Scientist: The target is a CRM domain-containing protein: MIQLSSKERAFLRKLAHNLEPIVRIGKDGIDENVLKSIAEVVKKRELIKVKILQNSSVEIDREMADEIARDTKSVFVDRIGKILIFFKPKTTKDAKITPEFNEFRKSRKNKR

The starting nanobody, numbered sequentially rather than by an antibody scheme, is: EVQLVESGGGLVQAGGSLRLSCVASGIIKRDDVMAWYRQPPGNERDWVATIINDVTNYADSVKGRFTVSRDNAKNTLYLQMNSLEPEDTATYYCWDDDRNIWGQGTLVTVSS

Computed backbone of the complex, before any changes:
Amino acid sequence: MIQLSSKERAFLRKLAHNLEPIVRIGKDGIDENVLKSIAEVVKKRELIKVKILQNSSVEIDREMADEIARDTKSVFVDRIGKILIFFKPKTTKDAKITPEFNEFRKSRKNKR
Amino acid sequence: EVQLVESGGGLVQAGGSLRLSCVASGIIKRDDVMAWYRQPPGNERDWVATIINDVTNYADSVKGRFTVSRDNAKNTLYLQMNSLEPEDTATYYCWDDDRNIWGQGTLVTVSS
């Protein structure tokens, strides 16, 4: 599990800006299928939005968001209203988000 | 270019069943994220169901009555709709998240 700095979270939030939510949490809350969906989609997409629907009574604080991330082998990036953002680095050649994130992270470490 | 074409809509009495099909003109992979949406007359398009790697997730209003499935050999996504209610009346759309494309829709009318 990687840890994200405030600047890395802001970078990922910027990349997520135009993404549509792809997993939704309804009145049944976070069940096995929701967790499996998040895990499968974040593995493929690297960066995803999850929407908490209006009819959901689930309150998702930082601790619960971090638990979802652990259960889906991803990292919680941020919450914007009813939208949760998750990130999972992808090491395959078809990765689109992870290379940009790694480049951003490397430029900060090199103190250039 | 891949196109999506929905079919199977029609007029059905409450309590009845319909199976919708969404045929893609190209190859659909198991890890493609695909979904069904519906637009009731005079209303916004609502999410119905999503599938990735045979993991499914459903809107609260259809859970237990609708089943999404995929036949990758036929490049076809299905929506089996059981116990239909008048509130299920809508134009049903197939969506492919990977390609960000929609079908043209198929109308389902449920009469009481």

Colleague: All structures and binding changes here come from a model's predictions for each variant, not from measurements.

Scientist: The first swap is valine 33 to isoleucine in the binder's CDR1, where valine rests against the target's Ile22. Would this design outcompete the starting one?

Colleague: Yes, it is predicted to, and it becomes the baseline. Ile33 reaches the target's Val41, Lys44 and Arg45, while binder Trp95 settles against target Ile22. The extra carbon probably fills space beside the helix, where even lysine and arginine offer greasy stems.

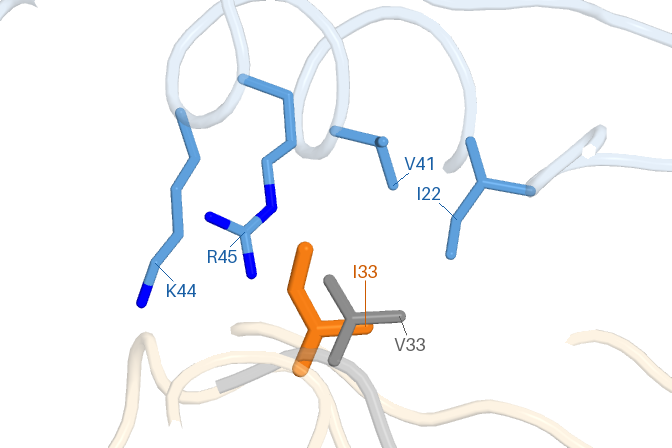
Valine 33 to isoleucine by target Ile22, Val41, Lys44 and Arg45, with the old side chain gray, the new orange and the target's residues blue. In every panel, a dashed line is a polar contact in that particular model; only those that persist from model to model count as bonds in the text.

Scientist: Next come isoleucine 33 to leucine and, in CDR3, aspartate 97 to glycine. Ile33 has those helix contacts, and Asp97 forms a salt bridge with target Arg45. Should binding be worse?

Colleague: Yes, far worse in the prediction. Leu33 only grazes the target, and Gly97 holds Arg45 by a backbone hydrogen bond alone. Altered branching or the lost charge could be responsible; the pair doesn't separate them.

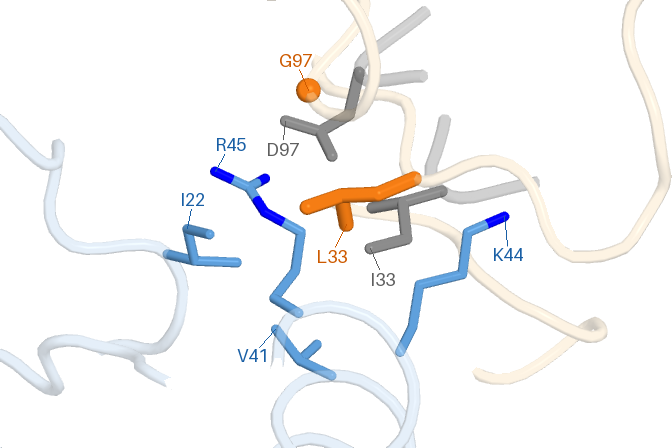
Isoleucine 33 to leucine and aspartate 97 to glycine, with target Ile22, Val41, Lys44 and Arg45.

Scientist: Does isoleucine 33 to glutamine, at that same contact with target Val41, Lys44 and Arg45, improve affinity?

Colleague: No, predicted affinity drops sharply, and the model finds no reliable way to dock the binder. A polar amide probably suits this greasy patch poorly.

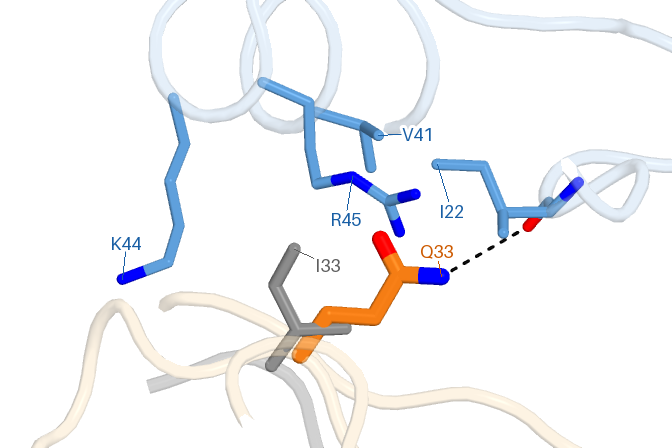
Isoleucine 33 to glutamine, with target Ile22, Val41, Lys44 and Arg45.

Scientist: In CDR2, Asn53 lies against target Glu40 and hydrogen-bonds to it. Would asparagine 53 to aspartate beat the baseline?

Colleague: No, it is expected to lose by a wide margin. The shape hardly changes, but a hydrogen-bond donor becomes a negative charge beside Glu40, so repulsion is the likely cause.

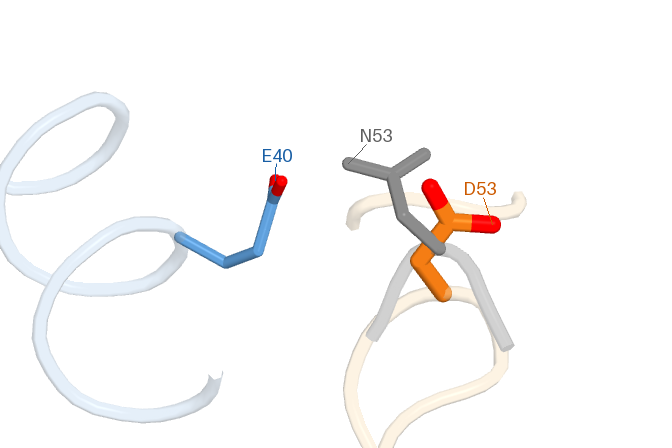
Asparagine 53 to aspartate, with target Glu40.

Scientist: Should aspartate 97 to glutamate, at the salt bridge with target Arg45, weaken binding?

Colleague: No, modelled binding stays about the same. Glu97 keeps the bridge, though binder Trp95 leaves target Ile22. The flexible arginine can presumably accommodate either length. The baseline keeps aspartate.

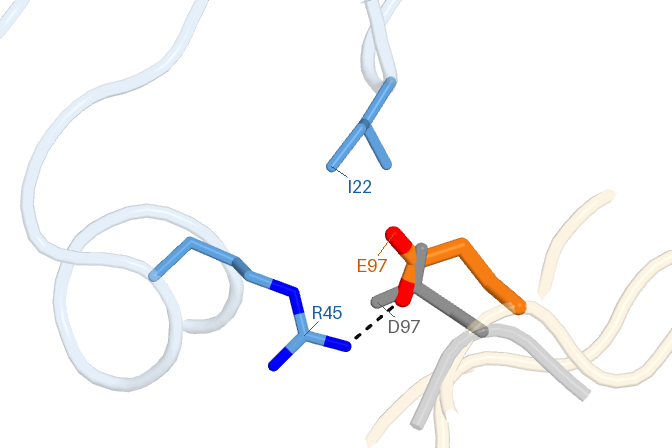
Aspartate 97 to glutamate, with target Ile22 and Arg45.

Scientist: Lys29 in CDR1 has no lasting contact with the target. Does lysine 29 to tyrosine raise affinity?

Colleague: No, computed affinity is steady, so lysine stays. Tyr29 finds no partner either, and probably sits too far away to matter. Binder Trp95 again loses its contact at little apparent cost.

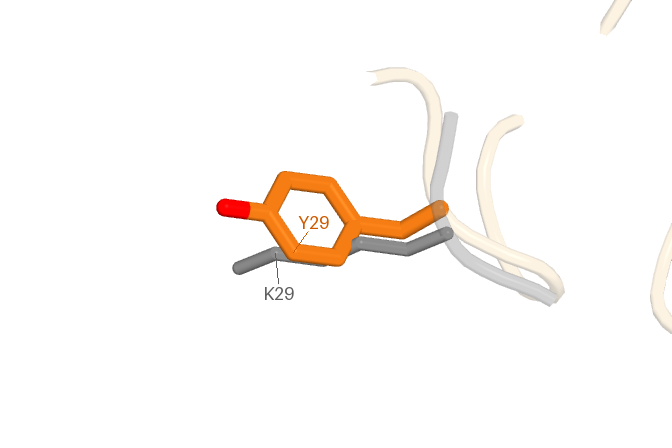
Lysine 29 to tyrosine, with no target residue near enough to draw.

Scientist: Now isoleucine 33 to glutamine comes with threonine 56 to valine. Ile33 nestles against the target helix, while Thr56 in CDR2 only brushes target Asn33 and Ser37. Would this design win out?

Colleague: No, it is predicted to lose heavily, with no trustworthy pose. Glutamine did that alone, so we learn little about valine beyond its failure to compensate.

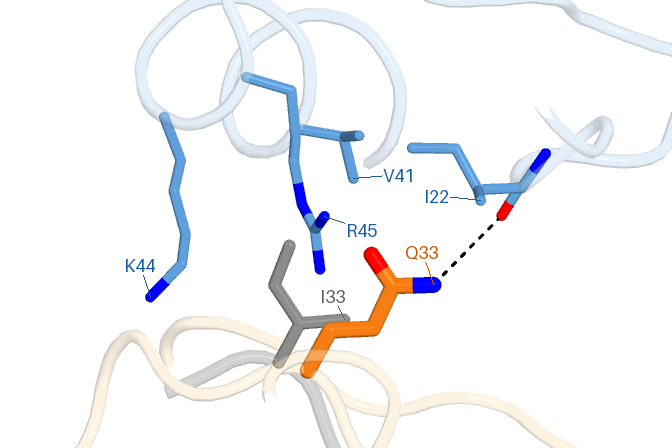
Isoleucine 33 to glutamine in the double swap, with target Ile22, Val41, Lys44 and Arg45.

Scientist: Ile52 in CDR2 presses on target Glu40 and Val41. Should isoleucine 52 to arginine bind worse?

Colleague: Yes, the model rates it far worse and cannot place it confidently. Arginine might seem a partner for Glu40, but it likely sacrifices compact packing on Val41 and brings positive charge toward target Lys43 and Lys44.

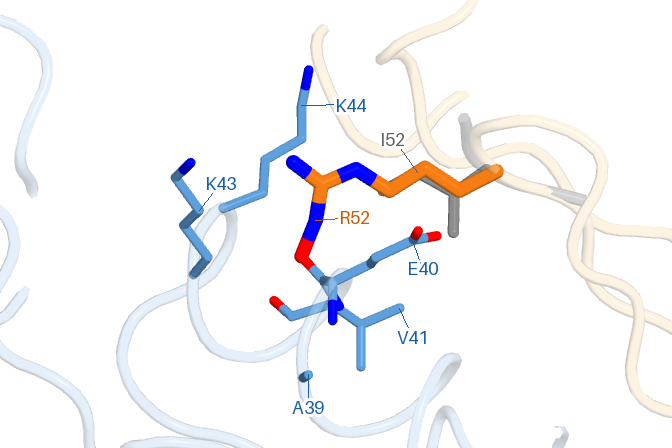
Isoleucine 52 to arginine, with target Glu40, Val41, Lys43 and Lys44.

Scientist: Asp32 in CDR1 makes a salt bridge to target Lys44. Does aspartate 32 to serine improve affinity?

Colleague: No, predicted affinity holds level, and the baseline stands. Ser32 has no stable contact, while binder Thr56 gains a backbone hydrogen bond to target Asn33. The bridge may be dispensable because binder Asp31 and Asp98 also pair with Lys44.

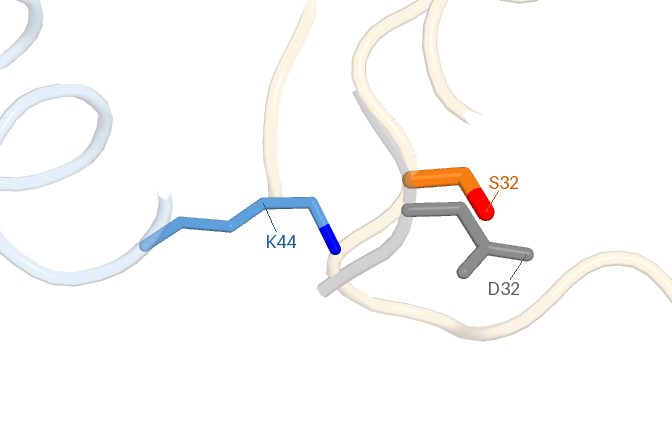
Aspartate 32 to serine, with target Lys44.

Scientist: And would aspartate 32 to leucine, at the same Lys44 bridge, outcompete the baseline?

Colleague: No, it is expected to lose. Leu32 makes no steady contact, although CDR2 picks up contacts with target Asn33 and Ser37. Serine also gave up the bridge, so the cost may lie in exposing a bulky, greasy group in a polar spot.

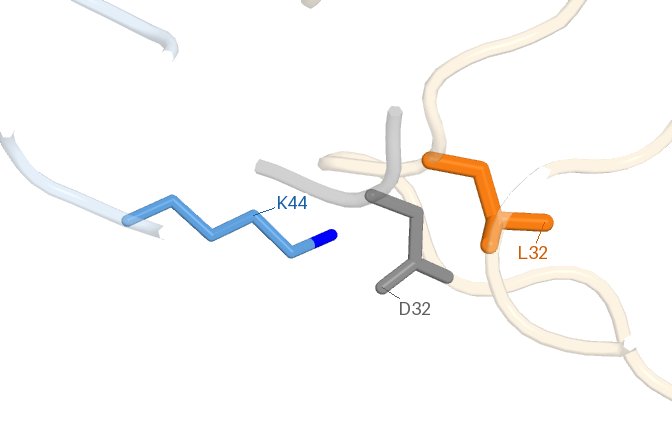
Aspartate 32 to leucine, with target Lys44.

Scientist: Val55 in CDR2 leans on target Lys36 and Ser37. Should valine 55 to alanine weaken binding?

Colleague: No, it is predicted to bind better, and becomes the baseline. Ala55 keeps both contacts. Binder Ile52 now reaches target Lys44, Thr56's backbone hydrogen-bonds to target Ser37, and Asn57 bonds to the backbone of target Arg24, though Trp95 lets go of Ile22. The smaller side chain probably lets the loop settle closer.

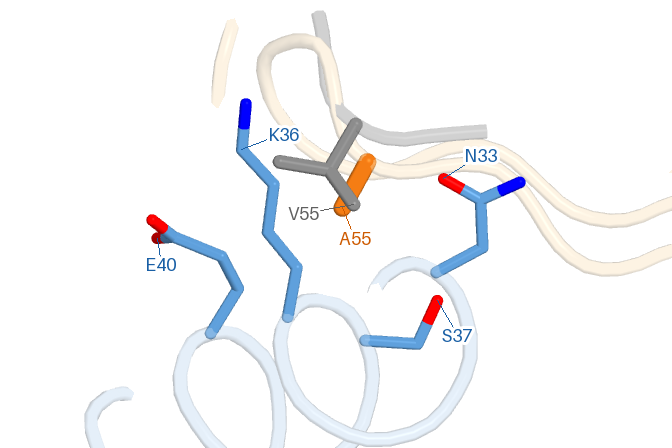
Valine 55 to alanine, with target Asn33, Lys36, Ser37 and Glu40.

Scientist: The binder's Asp31 in CDR1 holds target Lys44 by a salt bridge and a backbone hydrogen bond. Does aspartate 31 to arginine improve affinity?

Colleague: No, modelled affinity falls steeply. Arg31 loses both links, and binder Trp95's return to target Ile22 doesn't make up for it. A long, positive side chain is probably unwelcome at this lysine-rich end of the helix.

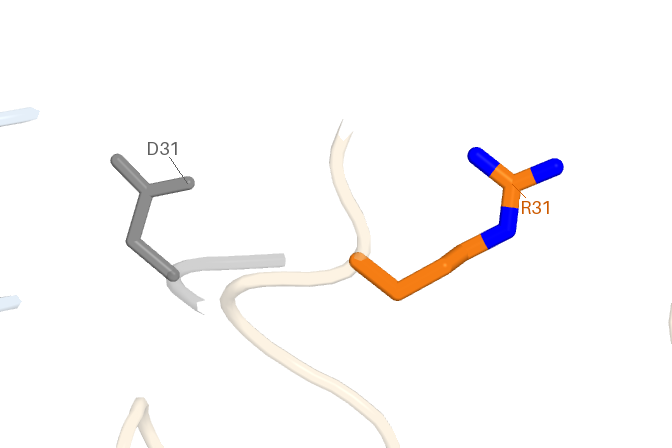
Aspartate 31 to arginine, with the old binder laid onto the new pose and no target residue near enough to draw.

Scientist: Take aspartate 31 to asparagine, at those same links to Lys44, with asparagine 100 to lysine in CDR3, where Asn100 has no regular partner. Would that beat the baseline?

Colleague: Yes, in the prediction it does, and both swaps carry forward. Asn31 keeps the backbone hydrogen bond without the salt bridge, and binder Asp97 adds a backbone bond to target Arg45. Yet Lys100 sits near Arg45, like charge beside like. These contacts don't clearly explain the gain, and neither swap can be credited alone.

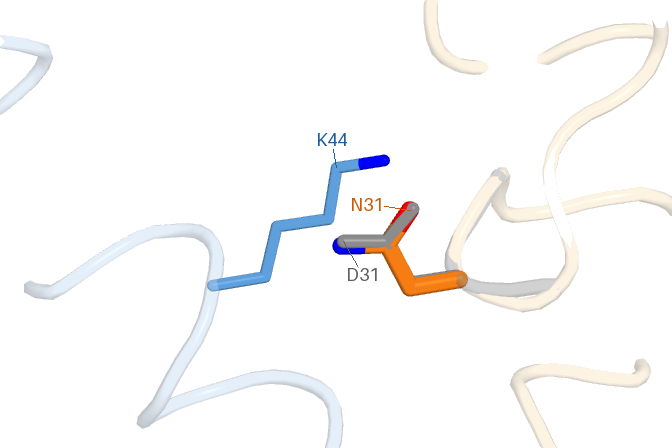
Aspartate 31 to asparagine, with target Lys44.

Scientist: Next are asparagine 31 to arginine and threonine 50 to asparagine. Asn31 has that backbone bond, and Thr50 in CDR2 just skims target Ile22 and Arg24. Should this bind worse?

Colleague: Yes, far worse by the model's estimate. Arg31 retains the bond but lies near the positive target Lys43. Asn50 bonds to the backbone of target Ile22, while binder Thr56 loses its bond to Ser37. Arginine is suspect given its earlier result, but Asn50 may share the blame.

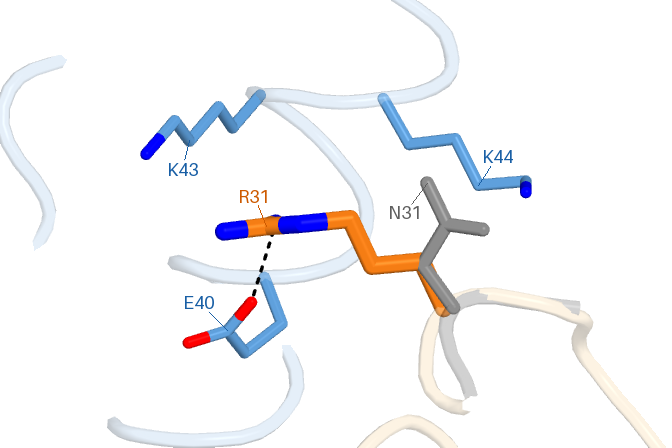
Asparagine 31 to arginine, with target Glu40, Lys43 and Lys44.

Scientist: Does asparagine 31 to serine, at the backbone bond to target Lys44, improve affinity?

Colleague: No, predicted affinity drops. Ser31 loses steady contact, binder Ile52 shifts from target Lys44 to Ser37, and Asn53 no longer packs against Glu40. Serine has the same backbone atoms, so asparagine may help by holding the loop in position.

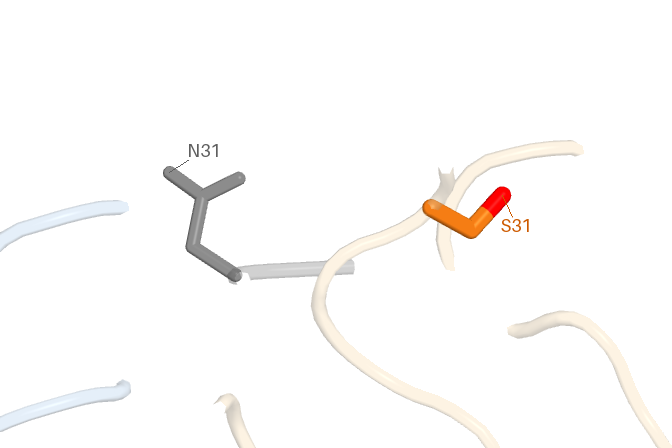
Asparagine 31 to serine, with the old binder laid onto the new pose and no target residue near enough to draw.

Scientist: Asp97 grips target Arg45 through both a salt bridge and a backbone hydrogen bond. Would aspartate 97 to tyrosine outcompete the baseline?

Colleague: Plausibly not; they are predicted to be evenly matched, so aspartate stays. Tyr97 keeps the backbone bond, lies against target Glu20 and Ile22, and hydrogen-bonds to target Arg24. Those additions may just offset the lost bridge.

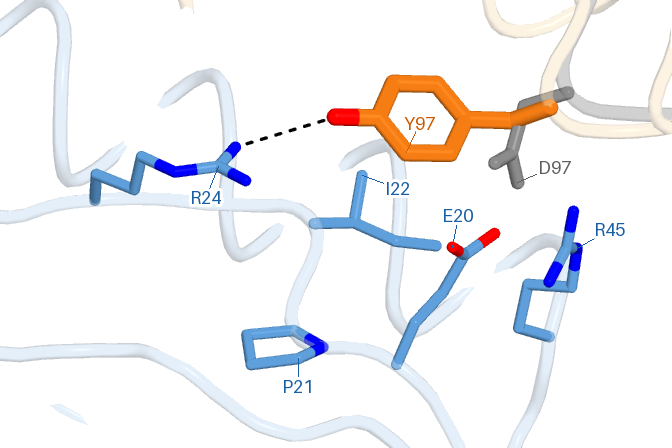
Aspartate 97 to tyrosine, with target Glu20, Ile22, Arg24 and Arg45.

Scientist: Which design is best overall?

Colleague: The one carrying Asn31, Ile33, Ala55 and Lys100. It has a confident modelled interface and is predicted to bind far better than the start: EVQLVESGGGLVQAGGSLRLSCVASGIIKRNDIMAWYRQPPGNERDWVATIINDATNYADSVKGRFTVSRDNAKNTLYLQMNSLEPEDTATYYCWDDDRKIWGQGTLVTVSS

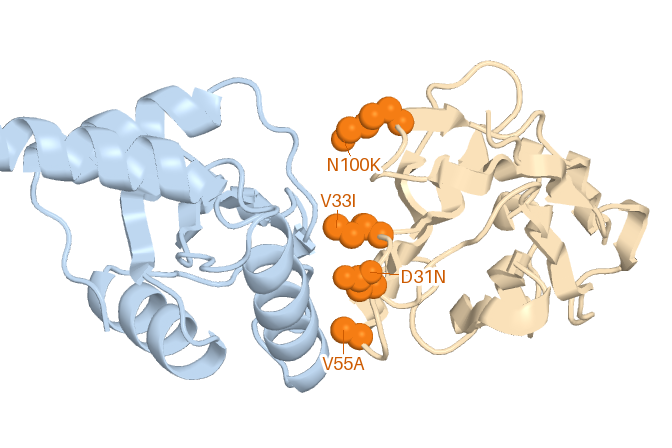
The final complex, with the target pale blue, the binder pale orange and the changed side chains as orange spheres.

Scientist: So what does this target want from a binder?

Colleague: The predictions favor hydrophobic packing along its helix: isoleucine at binder positions 33 and 52, around target Val41 and Lys44, and a small alanine at 55 against Lys36 and Ser37. They favor a neutral hydrogen-bond donor at 53 for Glu40, and asparagine at 31, a gain seen only alongside Lys100.

Binder Asp32, Asp97 and Asp98 meet the positive Lys44 and Arg45, though 32 tolerates serine and 97 tolerates glutamate or tyrosine. Framework Trp47, Asp60 and Lys63 also contact the target, around Arg24, Lys27 and Asp28, but remain untested.

The predictions argue against glutamine at 33, arginine at 31 or 52, serine at 31, leucine at 32, and a negative charge at 53.